The starting design is a 66-residue minibinder with three helices, set against an anti-sigma factor antagonist from Sporosarcina (the sequence shown may be one domain of that protein).

Target: MADIEILDNGILVATLRGELDNHKANRIRTQISASIFTGQVRAVIWNLEGLGFMDSAGIGLILGRMRDLAPTGGETLILNPSTTMEKIFNFSGLGPNIRHCTVDMAIGEIGGVLHEQ

Starting design: SSDDYAGIFSKFREILEKNGPGFDMREYIKEFLKEIAEDPEEFDRYFDMLMDLYEEFEEELEAEAA

The two are predicted to dock like this:
Amino acid sequence: MADIEILDNGILVATLRGELDNHKANRIRTQISASIFTGQVRAVIWNLEGLGFMDSAGIGLILGRMRDLAPTGGETLILNPSTTMEKIFNFSGLGPNIRHCTVDMAIGEIGGVLHEQ
Amino acid sequence: SSDDYAGIFSKFREILEKNGPGFDMREYIKEFLKEIAEDPEEFDRYFDMLMDLYEEFEEELEAEAA
């Protein structure tokens, strides 16, 4: 299950729960990619607190959206992954993007960066 | 698409470049997961996942060399 919320300041919050399979990952990918390409979304927060497992389609979902954000310098934060998933993300080079915090705290962190422009 | 995995493929490339020809990536992934997976089911699921990605990476390497 996935809930997607786009905030007024262009931050998208994707909350993922349970397990993410290829079919769900493809639907989420299309929705988020469209929002980035239209300029509506300039940063993405992935809330993984409720996510038990993610296969390669899920990893591709996150990495691909980071690539979509790259032209605008958009930020990606990954919140509260499981211990095993965090270490796999570290293997993938995503360690700097990981936070152990609430969604509200992550929104504040990105909002602070955007203001310092 | 294979472009979605570019970051993890860069990591595979880095490991191969650092360790040289004949490096056993399958054994590396096994040892990596032995230290981090919490139980045998989690080990098996993530091992299958990482090996699938590595096989895809190898196919891209082969295509680049052609």

The binder's N-terminal loop lies along the target helix running from Ser56 to Arg67. Helices 1 and 2 gather around target Phe91, with helix 2 also reaching Thr84, Lys87 and Ile88. Helix 3 stretches from target Glu19 and Phe53 across to Ser56 and Ile59.

All structures and changes in binding described here are computed, and none is measured. Each mutant is compared with the parent, meaning the best design so far, and every substitution is in the binder.

## Tyr5Lys

Problem: What happens when Tyr5, in the N-terminal loop, becomes lysine?

Solution: The predicted effect is positive. Tyrosine rests against target Ser56 and Gly60, whereas lysine keeps only Gly60. A flexible, polar side chain may suit this loop better than a ring, though the contacts alone do not explain the gain. Lys5 joins the parent.

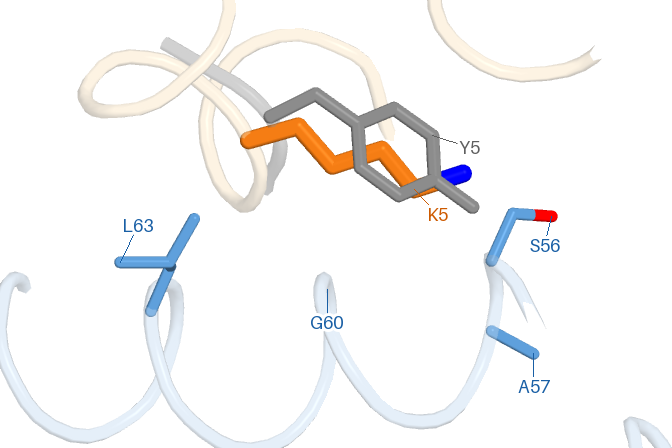
Tyr5Lys near target Ser56 and Gly60, with the old side chain gray, the new one orange and target residues blue. In every panel, a dashed line is a polar contact in that particular model; the text follows the consensus of the predictions, so the two can differ.

## Phe32Leu

Problem: How does leucine compare with Phe32 in helix 2?

Solution: Computed binding goes down. Phenylalanine spans target Ile88 and Phe91, but leucine reaches only Phe91, and binder Lys5 also leaves target Gly60. Leucine is hydrophobic but probably too small to cover the patch. Phe32 stays.

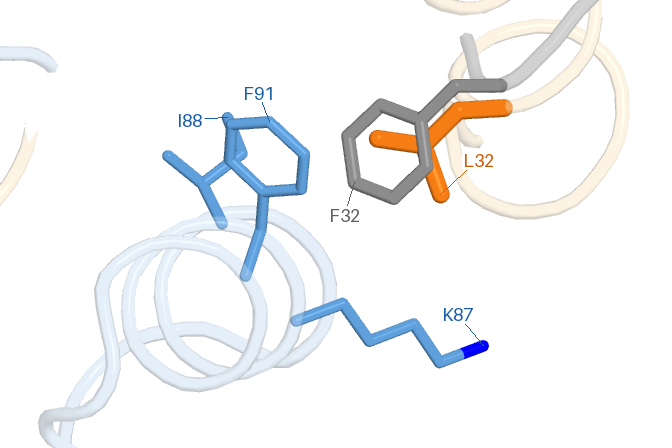
Phe32Leu beside target Lys87, Ile88 and Phe91.

## Leu53Phe

Problem: What does Leu53Phe do in helix 3?

Solution: The mutant is a far poorer predicted binder. The ring keeps leucine's contact with target Ser56 and adds Ile59. Elsewhere, binder Asp4 loses its backbone hydrogen bond to target Gly64 and its salt bridge to Arg65, and binder Lys5 loses Gly60. The extra bulk may push the N-terminal loop out of place, so Leu53 is retained.

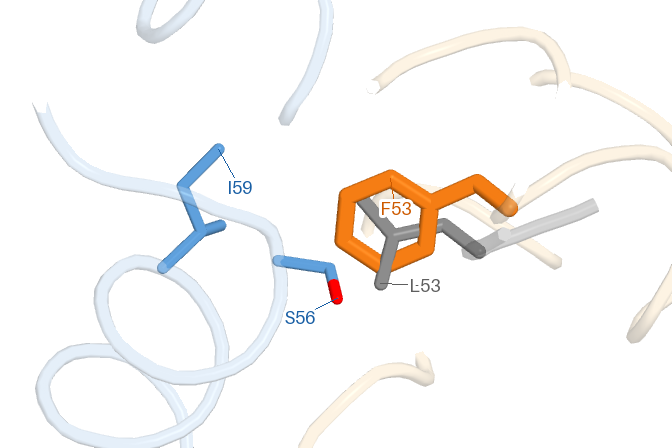
Leu53Phe with target Ser56 and Ile59.

## Lys11Trp

Problem: How does the design respond to Lys11Trp in helix 1?

Solution: It is predicted to bind much worse. Lysine lies against target Phe91, presumably through the hydrocarbon part of its side chain. With tryptophan, the complex cannot be modelled reliably, so any explanation is tentative, but a broad indole may not fit where a slender chain does. Lys11 stays.

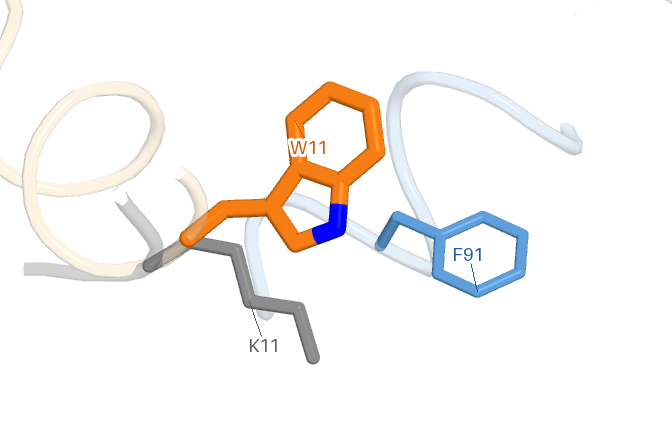
Lys11Trp next to target Phe91.

## Phe32Asn

Problem: What follows from putting asparagine at position 32?

Solution: Computed binding falls sharply. Phenylalanine covers target Ile88 and Phe91, while the asparagine mutant has no dependable placement on the target. A small polar amide is probably a poor partner for these nonpolar side chains. The parent is unchanged.

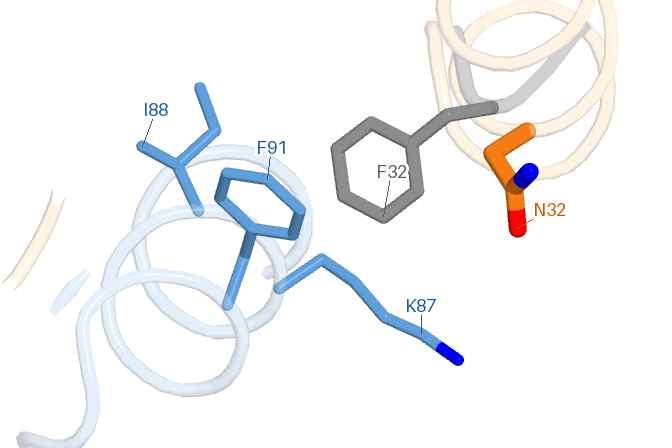
Phe32Asn near target Lys87, Ile88 and Phe91.

## Glu38Arg

Problem: What is the effect of reversing the charge of Glu38, in the loop after helix 2?

Solution: Predicted binding is about the same. Glutamate and arginine both merely graze target Thr83 and Thr84, which suggests that the sign of the charge matters little at this edge. The parent keeps Glu38.

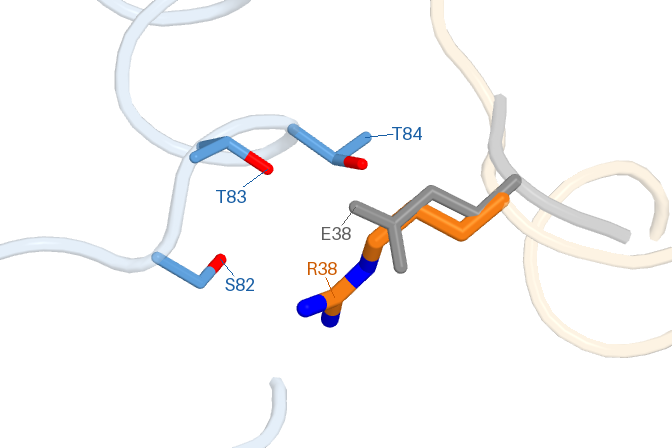
Glu38Arg by target Ser82, Thr83 and Thr84.

## Phe32Glu

Problem: How does glutamate fare in place of Phe32?

Solution: The predicted effect is strongly negative. Packing against target Ile88 and Phe91 disappears, and glutamate finds no lasting partner, not even the nearby target Lys87. Together with leucine and asparagine, this suggests that the position needs both size and hydrophobicity. Phe32 remains.

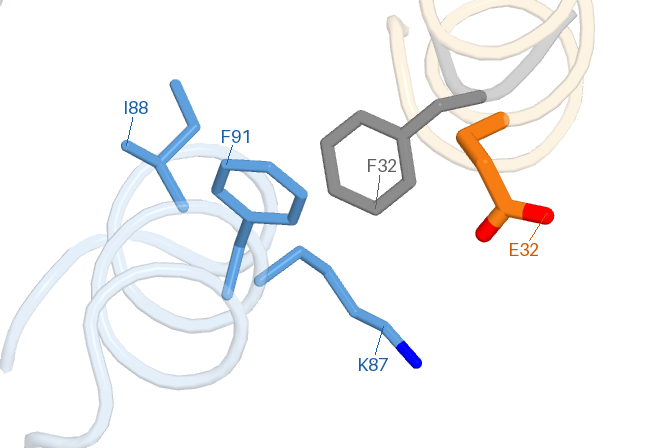
Phe32Glu alongside target Lys87, Ile88 and Phe91.

## Ile36Ser

Problem: What happens when Ile36 in helix 2 becomes serine?

Solution: Computed binding hardly moves. Serine keeps the backbone hydrogen bond to target Thr84 and the packing against Thr84 and Lys87, adding a side-chain hydrogen bond to Thr84 and contact with Thr83. Binder Ile8 gains target Ile59, and binder Phe32 gains Lys87. However, binder Asp4 loses its salt bridges to target Arg29 and Arg65 and its backbone bond to Gly64. Gains and losses may cancel, and Ile36 stays.

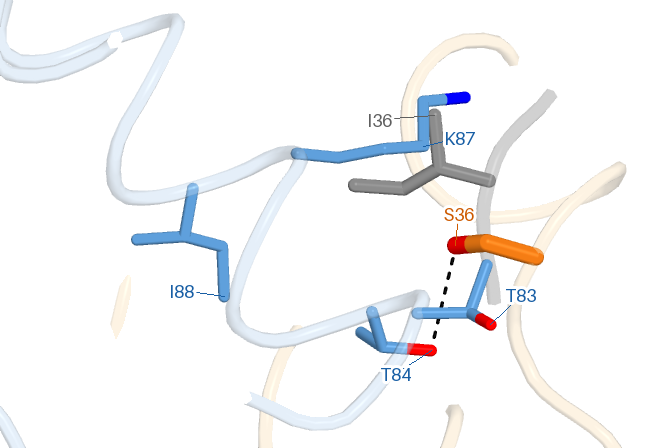
Ile36Ser with target Thr83, Thr84, Lys87 and Ile88.

## Arg45Gln

Problem: How does Arg45Gln in helix 3 affect the design?

Solution: The mutant is expected to be a weaker binder. Both side chains lie against target Phe53, but neutral glutamine cannot make arginine's salt bridge to target Glu19. That lost charge pair is the likely cause, although binder Asp4 also loses its backbone bond to target Gly64. Arg45 is kept.

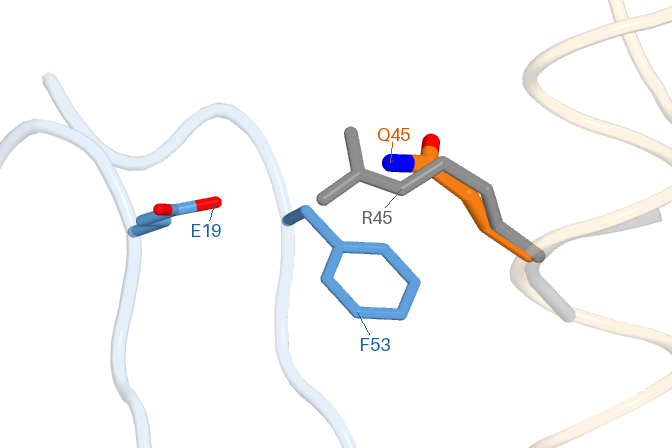
Arg45Gln beside target Glu19 and Phe53.

## Phe12Trp

Problem: What comes of exchanging Phe12 in helix 1 for tryptophan?

Solution: The design is predicted to bind worse. Either ring touches target Phe91, but with tryptophan, binder Ile8 and Ile15 lose that residue while binder Tyr28 gains it. Binder Lys5 also leaves target Gly60. The larger ring seems to disturb the cluster around Phe91, and Phe12 stays.

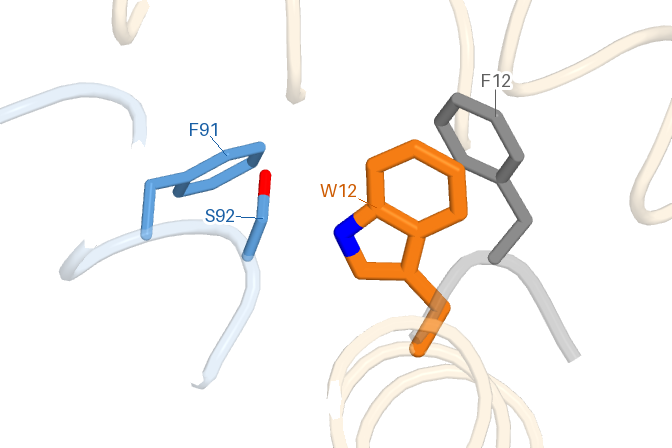
Phe12Trp near target Phe91 and Ser92.

## Asp4Leu

Problem: What does Asp4Leu do in the N-terminal loop?

Solution: Computed binding drops steeply. In the parent, aspartate forms salt bridges with target Arg29 and Arg65, lies against Gly60 and Gly64, and bonds backbone to backbone with Gly64. The leucine mutant yields no trustworthy binding arrangement. A nonpolar side chain probably suits this basic patch poorly, though Ile36Ser loses the same bridges without a net cost. Asp4 is retained.

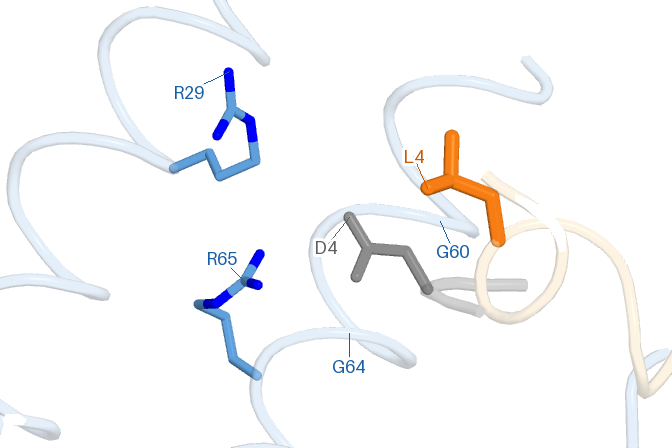
Asp4Leu among target Arg29, Gly60, Gly64 and Arg65.

## Gly7Pro

Problem: How does proline compare with Gly7, early in helix 1?

Solution: The mutant is a better predicted binder. Glycine only brushes target Leu63 and Ser92, whereas the proline ring settles against Leu63. Proline is often tolerated in a helix's first turn, and here it may steady the backbone as well as add nonpolar contact. The parent now carries Lys5 and Pro7.

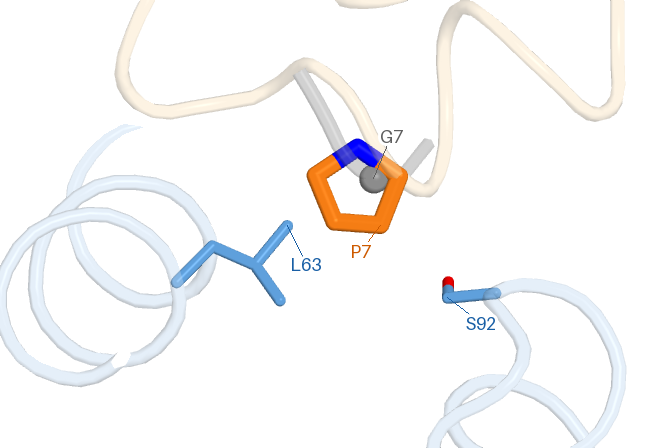
Gly7Pro with target Leu63 and Ser92.

## Lys11Glu

Problem: What is the effect of replacing Lys11 with glutamate?

Solution: The predicted effect is negative. Glutamate still touches target Phe91, and binder Ile8 gains target Ser92, so the contacts offer no clear cause. Considering tryptophan too, a long, slim, positive side chain may be the best match beside that ring. Lys11 stays.

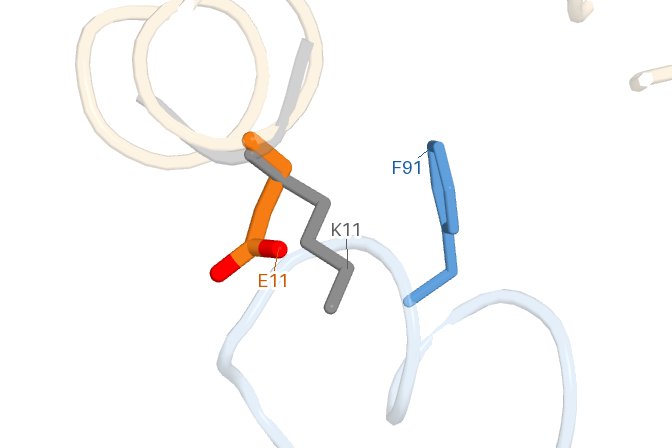
Lys11Glu beside target Phe91.

## Leu50Ala

Problem: What happens when Leu50 in helix 3 is shortened to alanine?

Solution: Computed binding goes down. Leucine only skims target Ile88, and alanine makes no consistent contact, but the neighbours shift. Binder Ile8 trades target Phe91 for Ile59, binder Phe32 loses Ile88, and binder Met49 loses Ile59, while binder Lys5 gains Ser56. Leu50 probably supports the side chains that form the interface, and it is kept.

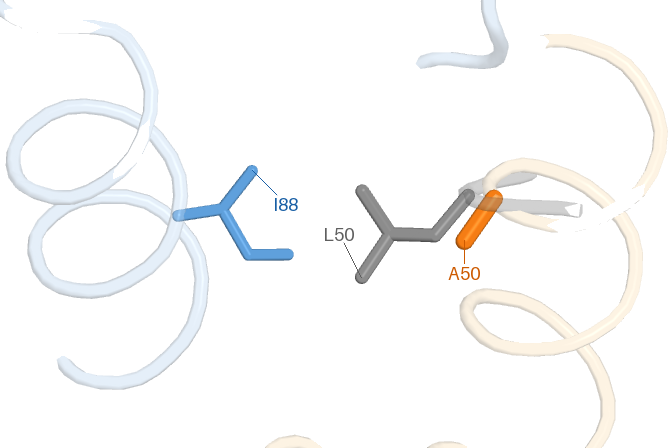
Leu50Ala near target Ile88.

## Ile8Phe

Problem: How does the design respond to Ile8Phe in helix 1?

Solution: It is expected to be a stronger binder. Isoleucine packs only against target Phe91, while phenylalanine reaches Ile59, Leu63, Ile88, Phe91 and Ser92. The ring appears to fill a largely hydrophobic hollow between two target helices. Phe8 joins Lys5 and Pro7 in the parent.

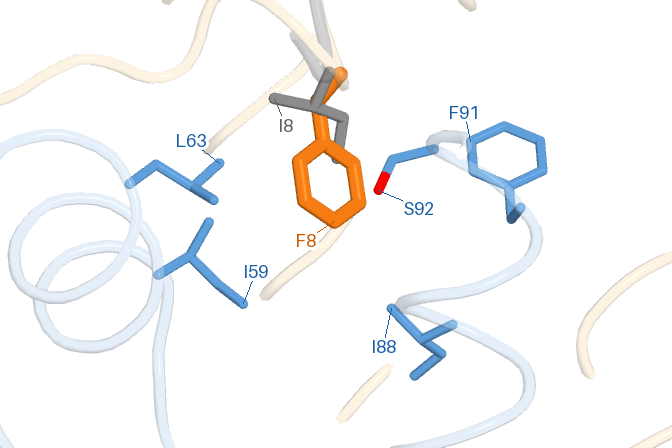
Ile8Phe among target Ile59, Leu63, Ile88, Phe91 and Ser92.

## Tyr46Val

Problem: How does valine fare in place of Tyr46 in helix 3?

Solution: The mutant is predicted to bind far worse. Tyrosine spans target Phe53, Thr84 and Ile88, but valine keeps only Ile88. Binder Leu50 moves against target Ile88 without making up the loss. Valine likely lacks the reach to connect these surfaces, and it also favors helices less. Tyr46 stays.

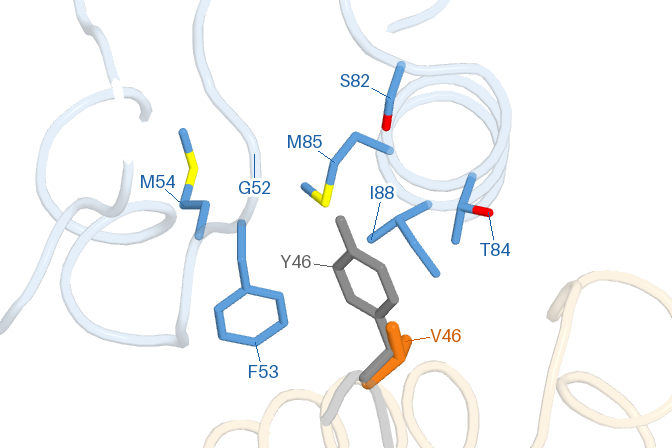
Tyr46Val with target Phe53, Thr84 and Ile88.

## Pro7Gly

Problem: With Phe8 present, what does returning Pro7 to glycine do?

Solution: The result is a poorer predicted binder. Proline's packing against target Leu63 is lost, and glycine just grazes Ser92. Proline therefore seems to contribute even when the neighbouring Phe8 also covers Leu63. Pro7 remains.

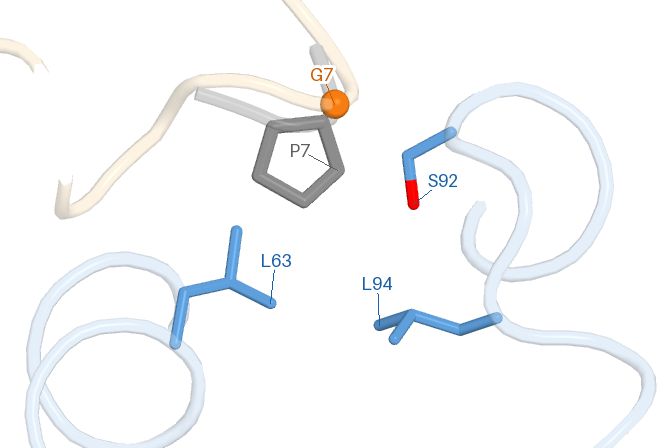
Pro7Gly near target Leu63, Ser92 and Leu94.

## Glu38Phe

Problem: What follows from placing phenylalanine at loop position 38?

Solution: Computed binding decreases. Glutamate hardly meets target Thr83 and Thr84, whereas phenylalanine packs against Thr83, so the contacts do not account for the decline. Since arginine is tolerated, this edge may prefer a polar side chain of either charge. Glu38 is kept.

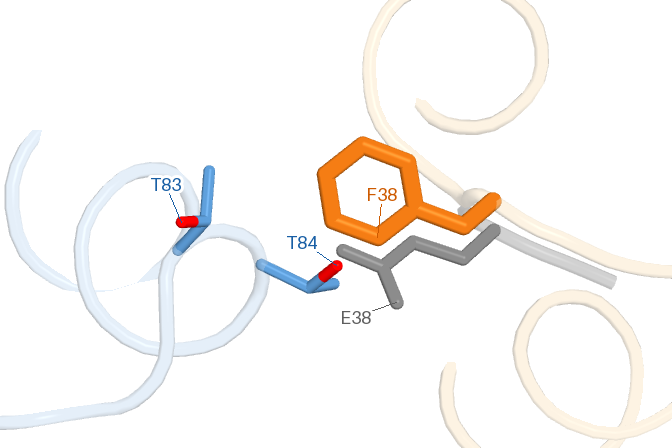
Glu38Phe by target Thr83 and Thr84.

## Glu58Leu

Problem: What does Glu58Leu do in helix 3?

Solution: The predicted effect is neutral. Neither side chain makes sustained contact with the target, so the change in chemistry probably has little to act on. The parent keeps Glu58.

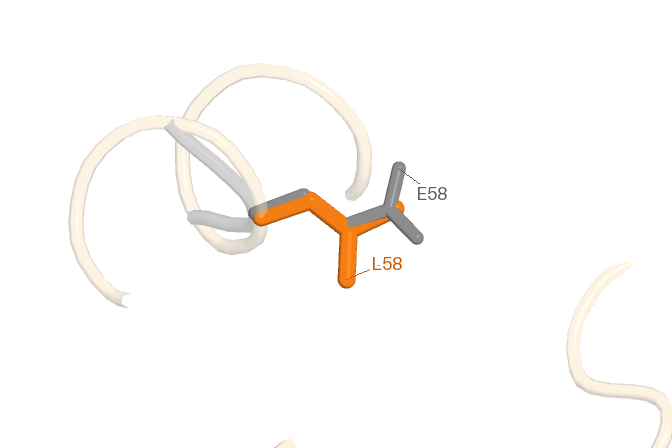
Glu58Leu, with no target residue close enough to be drawn.

## The resulting design

The best design combines Tyr5Lys, Gly7Pro and Ile8Phe. It is predicted to bind far better than the start, and its interface is modelled with confidence.

Final design: SSDDKAPFFSKFREILEKNGPGFDMREYIKEFLKEIAEDPEEFDRYFDMLMDLYEEFEEELEAEAA

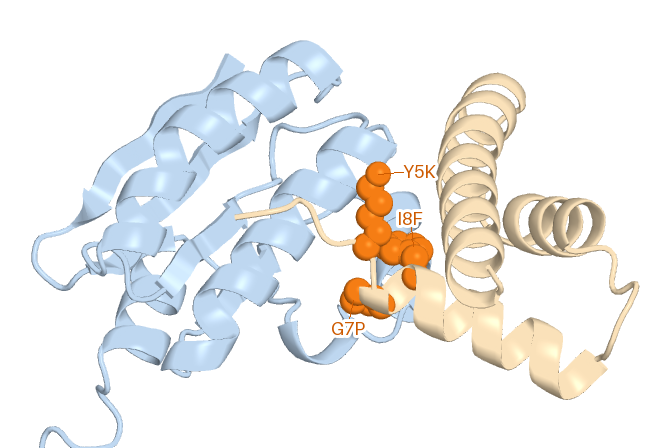
The whole final complex, with the target pale blue, the binder pale orange and side chains that differ from the start as orange spheres.

## What this target wants

The predictions favor close, well-sized packing on the hydrophobic surface formed by target Ile59, Leu63, Ile88 and Phe91. Phenylalanine suits binder positions 8, 12 and 32, with proline at 7 against Leu63 and lysine at 11 against Phe91. Binder Tyr46 supplies the large ring that reaches target Phe53, and leucines suit positions 50 and 53. Binder Ile15, Glu42 and Met49 also contact the target, but their alternatives are untested.

Around this centre, the predictions favor complementary charges: arginine at binder position 45 for target Glu19, and an acidic N-terminal loop for the target's arginines. In the final model, binder Asp3 pairs with target Arg29 and Arg65, and binder Asp4 with Arg67, so the exact pairing can shift. Lysine is preferred to tyrosine at binder position 5, while 36 accepts serine, 38 arginine and 58 leucine.

In the binder, the predictions argue against larger aromatic side chains at 11, 12 and 53, smaller side chains at 32, 46 and 50, and glycine at 7. They also disfavor removing the charge at 4 or 45, reversing it at 11, and placing phenylalanine at 38.